User: Which surface does this antibody Fv cover on its target, the insertion element IS150 protein InsJ-like helix-turn-helix domain-containing protein from Bacillota?

Target: MKINRSALVQLAETRNWSIPELAKRLGVNYSYLYRIIQGEKQGGAKLWSGIYSLCKQEGLSIEDYIHMEDR

Starting design: VH: EVQLVQSGAEVKKPGSSVKVSCKASGGTFRKYVISWVRQAPGQGLEWMGGIIVINGKTNYAQKFQGRVTITADESTSTAYMELSSLRSEDTAVYYCARASVLLQDFLKSWGQGTLVTVSS VL: NFMLTQPHSVSESPGKTVTISCTRSSGSIDDLIMYWYQQRPGSAPTTVIYREDERASGVPDRFSGSIDSSSNSASLTISGLKTEDEADYYCQSLDTSINSFVFGGGTKLTVL

Predicted starting complex, target first:
């Protein structure tokens, strides 16, 4: 599975959330998320779980933020 | 290009208040976080607090809690920092500096600084 | 919350190399995004290093940044020192537990 980084950034911008605030809502460490958004790391299961929970809480479609790898 | 222009130097008496302005040009002011950082003569940089312009939410360093008020006026693209109950140790250069709401981890643009001198 | 500790001053001769450390008091340096600022007398600070090791535009390649997890510190290294490098240098990061910017105490670099 691959994280849609641009969609995460766009969500944060639309909601006026900082990256620290987005990390808190995703339940992940700030520097971990920062580096994923910058393309320095790939997201793992913690981030996928956080995205699922956030989408459920906010009424968002998880398909906009996670897709199957094999592009 | 974002530019921050601050109000001029001030001389104040102990016990009074000072209000320093920071006018932004370029960019989209409502998308900014404006931080205030001071520097006493011969000393280091000290973060005082900041404001998220779009929602007016402020955060203050504990040292200044109760004495500092940071505000923003979107109609004039101007942020303000007011420090009350001034003492001689408040003599410093006061900077405003800008971060984006999204990336609140460093200060991209700095004002020129405003010297506030507190003397009796 | 945490503090960032820098040496108060460093000095070195032109052409030599200097390293300015920035040590995190509690928690891991690896959990921070580190920035470095240069401040010349009478001027506002300017960014010289982004994200631990990326130089800002216009900064000479003799400036470099690094992280050392074992000493829990970040470092700014300036090689081939020039007299124009004489300035105050600050490390900085964000403390997300209190949503506050944290500066190191600053290091005065003297080039003799």
């Amino acid at each position: 599975m691959k994280i849609n980084r641009s969609a995460l950034v766009q969500l944060a911008e639309t909601r006026n959330w900082s990256i620290p605030e987005l990390a808190k809502r995703l339940g992940v460490n700030y520097s971990y998320l920062y580096r994923i958004i910058q393309g320095e790391k790939q997201g793992g299961a913690k981030l996928w779980s956080g995205i699922y929970s956030l989408c459920k809480q906010e009424g968002l479609s998880i398909e906009d933020y996670i897709h199957m790898e094999d592009r | 290009e974002v530019q921050l222009v601050q109000s001029g130097a001030e001389v104040k008496k102990p016990g009074s208040s000072v209000k320093v302005s920071c006018k932004a040009s370029g960019g989209t002011f409502r998308k900014y976080v404006i931080s205030w950082v001071r520097q006493a003569p011969g000393q280091g940089l000290e973060w005082m607090g900041g404001i998220i312009v779009i929602n007016g939410k402020t955060n203050y360093a504990q040292k200044f809690q109760g004495r500092v008020t940071i505000t923003a006026d979107e109609s004039t693209s101007t942020a303000y920092m007011e420090l009350s109950s001034l003492r001689s140790e408040d003599t410093a250069v006061y900077y405003c500096a800008r971060a984006s709401v999204l990336l609140q981890d460093f200060l991209k643009s700095w004002g020129q600084g405003t010297l506030v001198t507190v003397s009796s | 919350n945490f503090m960032l500790t820098q040496p108060h001053s460093v000095s070195e001769s032109p052409g030599k190399t200097v390293t300015i450390s920035c040590t995190r008091s509690s928690g891991s340096i690896d959990d921070l995004i580190m920035y470095w600022y240069q401040q010349r007398p009478g001027s506002a600070p300017t960014t010289v290093i982004y994200r631990e090791d990326e130089r800002a535009s216009g900064v000479p390649d003799r400036f470099s940044g690094s992280i050392d997890s074992s000493s829990n510190s970040a470092s700014l290294t300036i090689s081939g020192l020039k007299t124009e490098d004489e300035a105050d240098y600050y490390c900085q990061s964000l403390d997300t537990s209190i949503n506050s910017f944290v500066f190191g105490g600053g290091t005065k670099l003297t080039v003799l």

Advisor: It covers helical residues including I19, Y30, Y34 and R35, plus loop residues such as N16 and S18. Binder residues are marked HC (heavy chain) or LC (light chain), and unmarked residues are the target's. Numbering is sequential along each chain. All structures and binding changes here are computed predictions, not measurements.

User: The start is our first template, meaning the best design so far. LC E52 forms a salt bridge with R35. What does LC E52D do?

Advisor: Predicted binding is weaker, so the template stands. Aspartate keeps the charge with less reach, but the variant cannot be placed reliably, leaving the cause open.

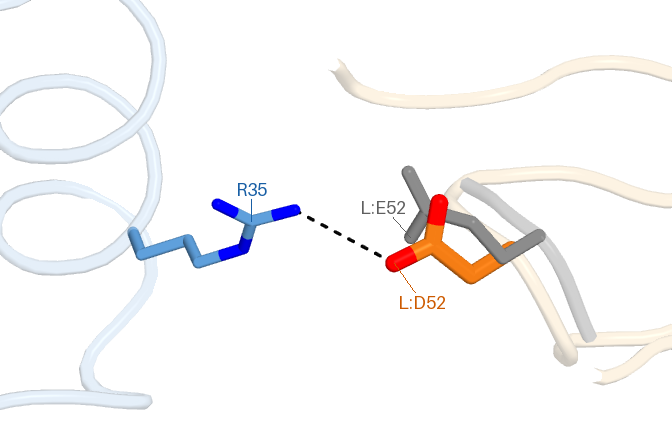
LC E52D beside R35, with the old side chain gray, the new one orange and target residues blue. Only one of the repeated predictions is pictured each time, with dashes for its possible hydrogen bonds; the description keeps to bonds found in a majority of the models.

User: HC L102 rests against I19, their backbones hydrogen-bonded, and LC D30 has a backbone hydrogen bond with R35. What about HC L102P with LC D30T?

Advisor: The pair brings a predicted loss and an uncertain structure. Proline lacks a backbone amide hydrogen and could disrupt the pairing with I19, though either substitution may be responsible.

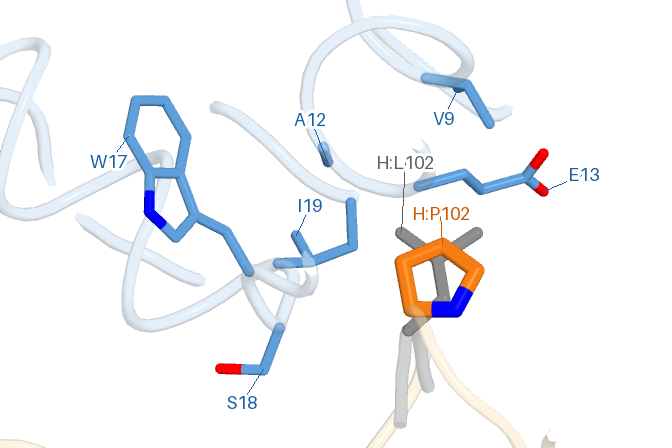
HC L102P near E13, W17 and I19.

User: This round pairs LC D30N with LC I33W. The aspartate bonds to R35, and the isoleucine lies against Y30, S31, Y34 and R35.

Advisor: That variant is less likely to bind, by the model, and has no dependable placement. Tryptophan may crowd a closely surrounded site, but its effect is not isolated.

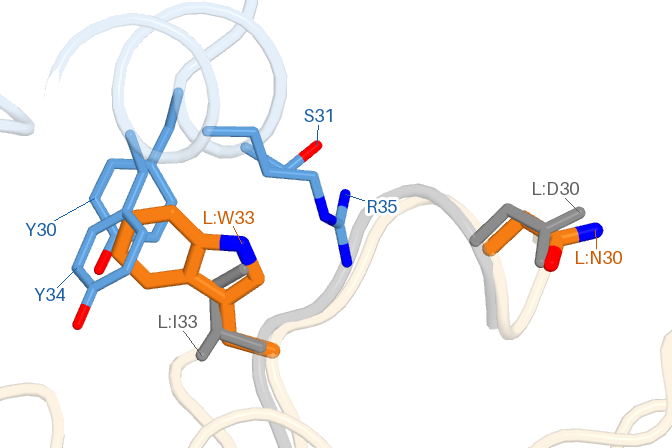
LC I33W and LC D30N laid onto the earlier pose, with Y30, S31, Y34 and R35.

User: HC L103 touches I19 and Y34, while LC E52 pairs with R35. How do HC L103Y and LC E52K fare together?

Advisor: The modelled interaction gets stronger, and both enter the template. The tyrosine keeps leucine's contacts and adds a hydrogen bond to Q38, while the lysine makes no lasting contact. The ring may suit this patch, although the pair's result cannot establish that.

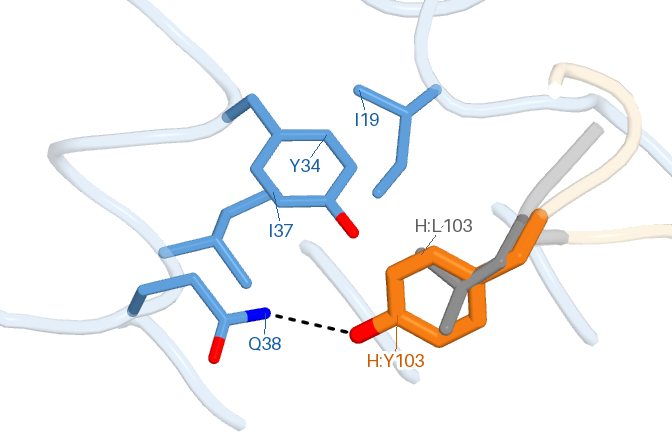
HC L103Y with I19, Y34 and Q38.

User: HC L102 now contacts E13 as well as I19, keeping its backbone bond. What happens with HC L102Y?

Advisor: There is a large predicted loss. No trustworthy structure emerges, but a plausible reading is that the bulky ring cannot fit while the backbones stay paired.

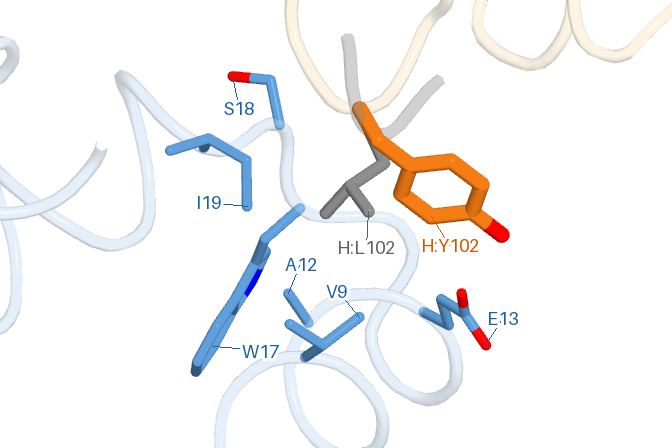
HC L102Y near E13, W17 and I19.

User: And LC L32W, where leucine has a backbone hydrogen bond with R35?

Advisor: Predicted binding is much weaker, so leucine stays. The bound arrangement is unclear; tryptophan's bulk might distort the loop facing this helix.

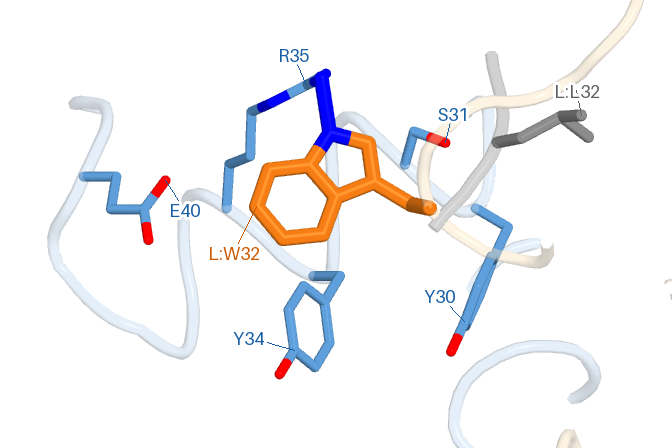
LC L32W with Y30, S31, Y34 and R35.

User: HC Y103 lies against I19 and Y34 and hydrogen-bonds to Q38. What does HC Y103F show?

Advisor: Predicted binding is about the same, and the template keeps tyrosine. Phenylalanine touches those same residues without a hydroxyl, suggesting that ring packing matters more than the hydrogen bond.

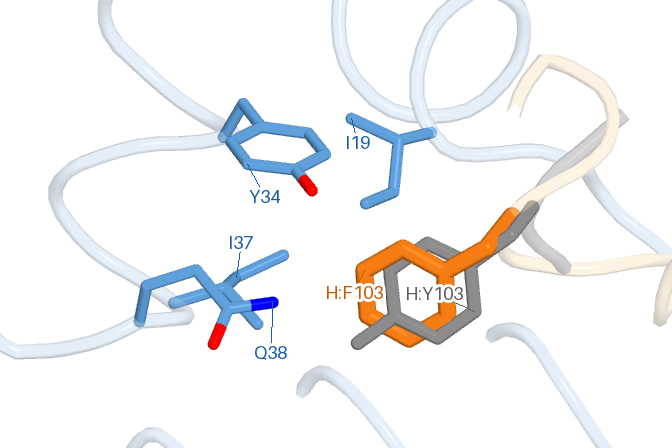
HC Y103F with I19, Y34 and Q38.

User: LC D31 makes a backbone hydrogen bond with S31. How does LC D31T do?

Advisor: The modelled interaction gets weaker. Threonine retains that bond, so the contacts do not explain the difference.

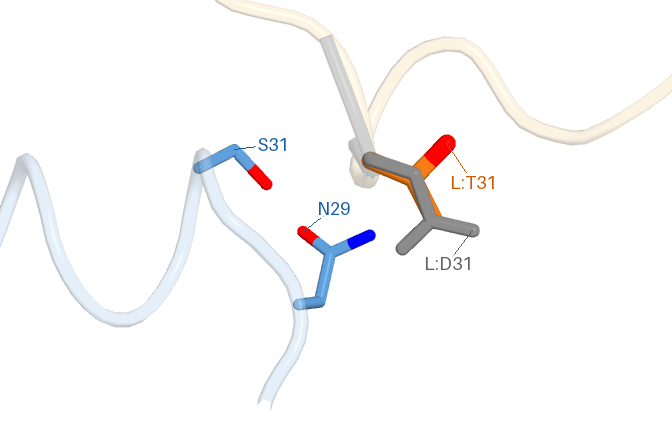
LC D31T beside N29 and S31.

User: HC A99 has no stable target contact, and HC V101 leans on N16. What about HC A99G with HC V101P?

Advisor: Together they give a predicted loss, without a reliable structure. Glycine loosens a backbone and proline restricts it, so either could reshape the loop carrying HC L102 and HC Y103.

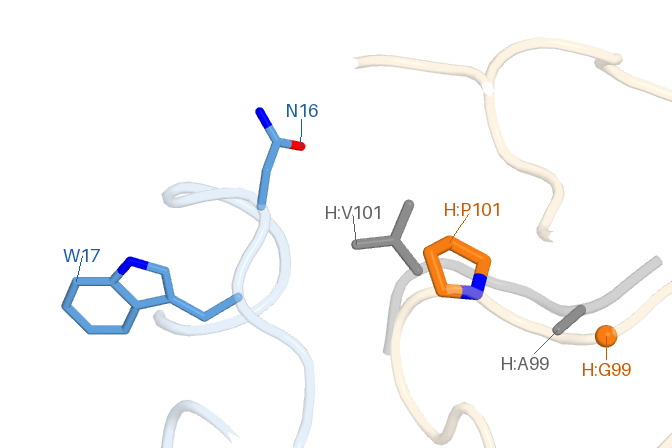
HC V101P and HC A99G, with N16 and W17.

User: LC E54 only grazes Y34 and Q38. What follows from LC E54V?

Advisor: The modelled interaction is essentially unchanged, and glutamate stays. Valine makes no persistent contact, so those glancing touches probably contribute little.

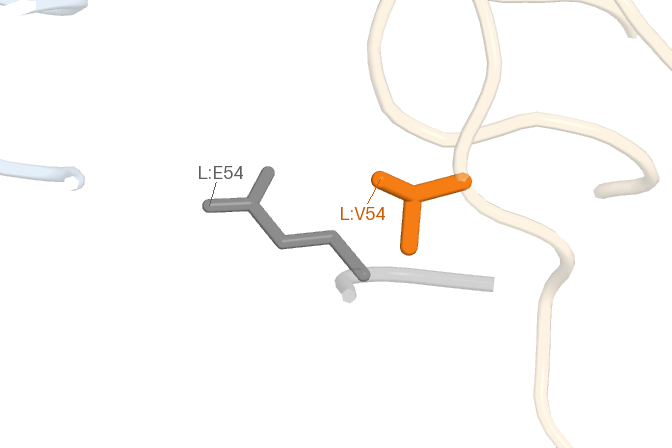
LC E54V with the old binder laid onto the new pose and no target residue close enough to draw.

User: What does HC V101P do alone, replacing the valine against N16?

Advisor: By the model, it is less likely to bind. Proline has no steady hold on the target, and contacts also vanish between LC I33 and Y30 and between LC L94 and P20. A constrained HC loop may shift how both chains sit.

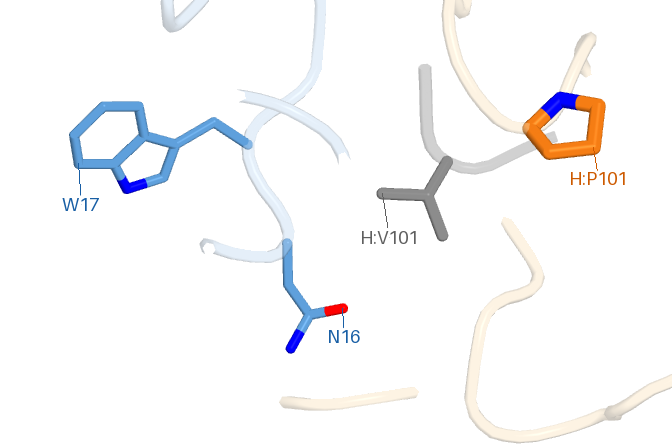
HC V101P near N16 and W17.

User: And HC V101A, at that same N16 contact?

Advisor: Predicted binding holds level, and the template keeps valine. Alanine gives up N16, and LC Y35 loses its hydrogen bond to Y34. Proline's cost therefore seems to come from backbone geometry more than from the missing valine contact.

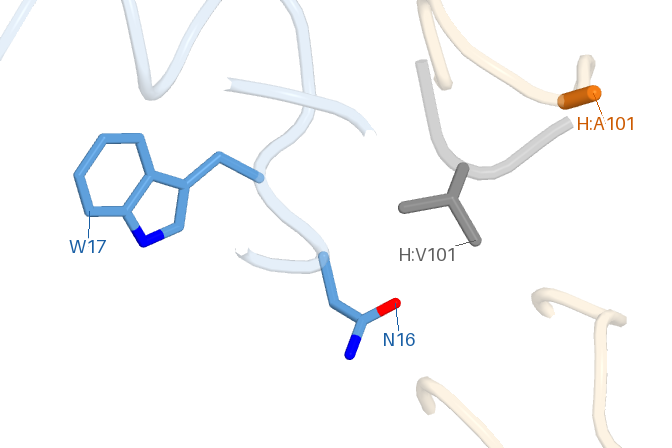
HC V101A near N16 and W17.

User: LC K52 makes no lasting target contact. How does the round with LC K52D go?

Advisor: It yields a predicted gain and becomes the template. Aspartate forms a salt bridge with R35, HC D105 gains packing and a hydrogen bond with Y34, and LC S93 bonds to Y30. The bonds from HC Y103 to Q38 and LC Y35 to Y34 disappear. Replacing a positive charge near arginine plausibly helps. The first round differs in comparing aspartate with glutamate, on another template.

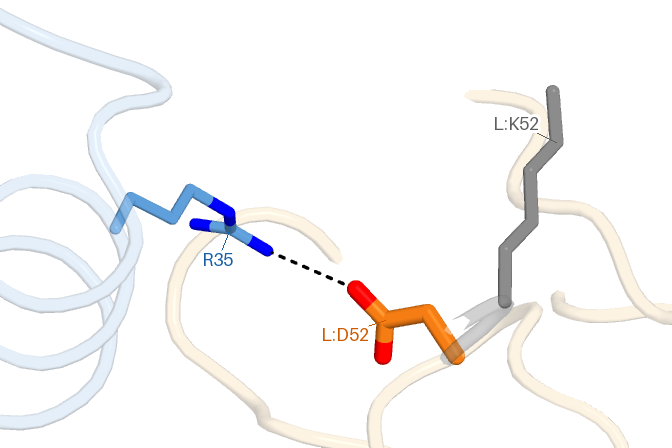
LC K52D beside R35, with the old binder laid onto the new pose.

User: With LC D52 now paired with R35, what does LC D52P do?

Advisor: It is about as likely to bind, by the model, and aspartate stays. The salt bridge goes, along with the new HC D105 and LC S93 contacts, while HC Y103 regains its bond to Q38. Removing lysine may thus matter more than making the bridge.

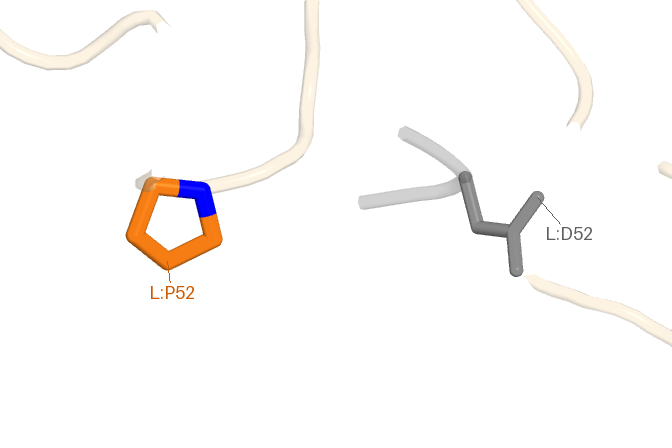
LC D52P with the old binder laid onto the new pose and no target residue near enough to draw.

User: LC E54 has no consistent target contact in this template. What about LC E54K?

Advisor: Predicted binding is stronger, and the substitution is carried forward. Lysine forms a salt bridge with E40. Since neutral valine makes little difference on an earlier template, complementary charge is a likely reason.

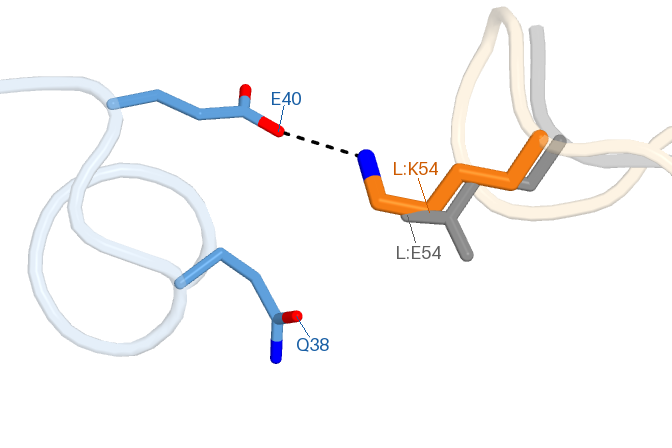
LC E54K with Q38 and E40.

User: HC D105 hydrogen-bonds to Y34. How does HC D105W fare?

Advisor: The modelled interaction gets weaker, so aspartate remains. Tryptophan settles against P20, and LC L94 gains contact with Y30. The added packing apparently fails to make up for replacing a small polar partner of Y34.

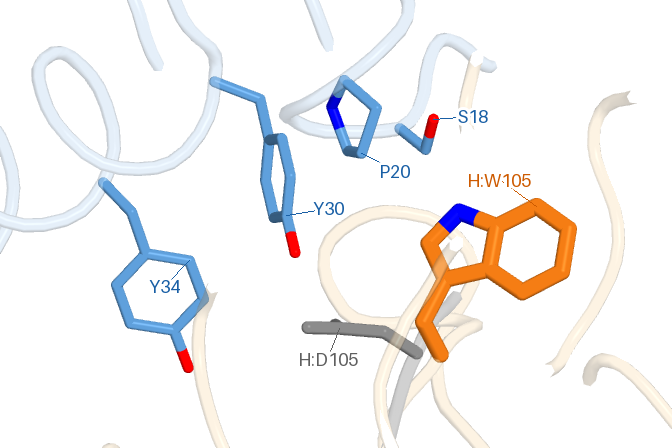
HC D105W among S18, P20, Y30 and Y34.

User: HC Q104 sits against S18. What comes of HC Q104S?

Advisor: This is a predicted gain, and serine joins the template. It only brushes S18 and P20, and the bridge from LC K54 to E40 is lost. The contacts offer no clear explanation, though a smaller residue might let the loop settle more easily.

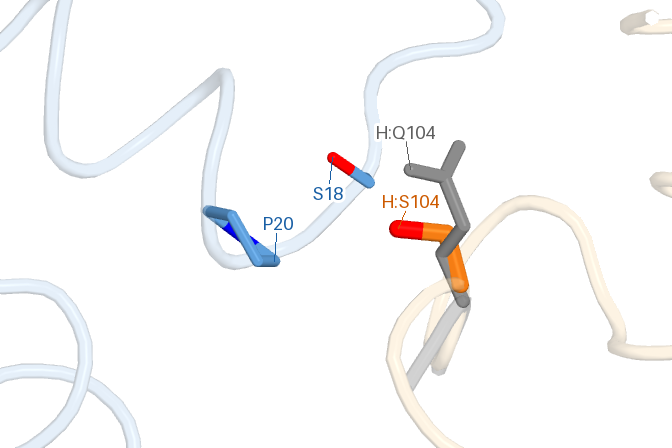
HC Q104S beside S18 and P20.

User: HC I54 rests on N16, and LC L32 now lightly touches Y30, S31 and R35. What about HC I54T with LC L32W?

Advisor: Predicted binding is far weaker, and neither is kept. Threonine scarcely reaches N16, while tryptophan presses against Y30. LC I33 and LC S93 lose their hydrogen bonds to Y30, although LC K54 regains E40. Tryptophan is the likelier cause, given its large predicted loss alone, but threonine may contribute.

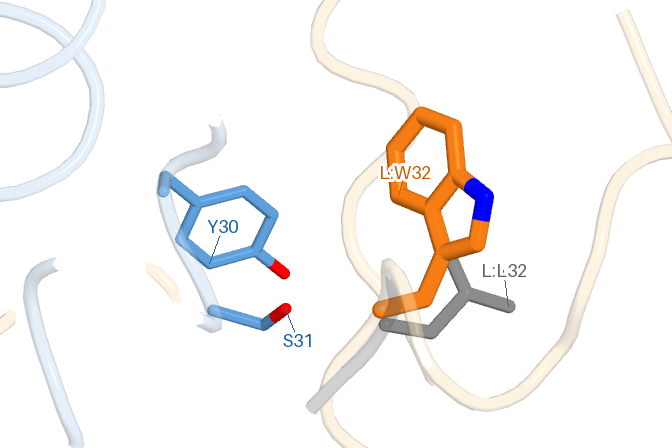
LC L32W beside Y30 and S31.

User: Which design ranks highest overall?

Advisor: The template carrying HC L103Y, HC Q104S, LC E52D and LC E54K relative to the start. Its predicted binding is far stronger than the starting design's, and its interface is modelled with confidence.

Final design: VH: EVQLVQSGAEVKKPGSSVKVSCKASGGTFRKYVISWVRQAPGQGLEWMGGIIVINGKTNYAQKFQGRVTITADESTSTAYMELSSLRSEDTAVYYCARASVLYSDFLKSWGQGTLVTVSS VL: NFMLTQPHSVSESPGKTVTISCTRSSGSIDDLIMYWYQQRPGSAPTTVIYRDDKRASGVPDRFSGSIDSSSNSASLTISGLKTEDEADYYCQSLDTSINSFVFGGGTKLTVL

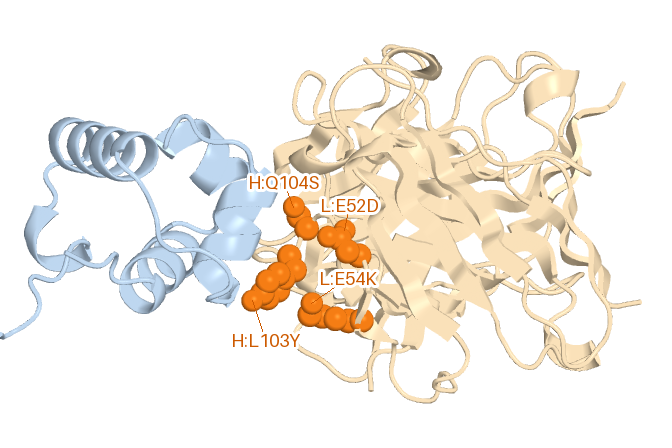
The whole final complex, with the target pale blue, the binder pale orange and side chains that differ from the start as orange spheres.

User: What does this target want from a binder?

Advisor: Around I19, the predictions favor leucine at HC 102, paired backbone to backbone, and an aromatic ring at HC 103 that also reaches Y34. Beside them, they prefer a small serine at HC 104 and aspartate at HC 105, bonded to Y34. Along the helix bearing Y30, the modelled interface rests on backbone bonds from LC D30 and LC D31, with packing from LC I33, LC R51, LC L94 and LC T96.

The predictions also favor avoiding lysine at LC 52, near R35, and placing it at LC 54, near E40, though neither position's salt bridge appears indispensable. They disfavor large aromatics at HC 102, HC 105 and LC 32, proline at HC 101 and threonine at LC 31. Proline at HC 102 and tryptophan at LC 33 are also suspect, but only on the evidence of paired substitutions.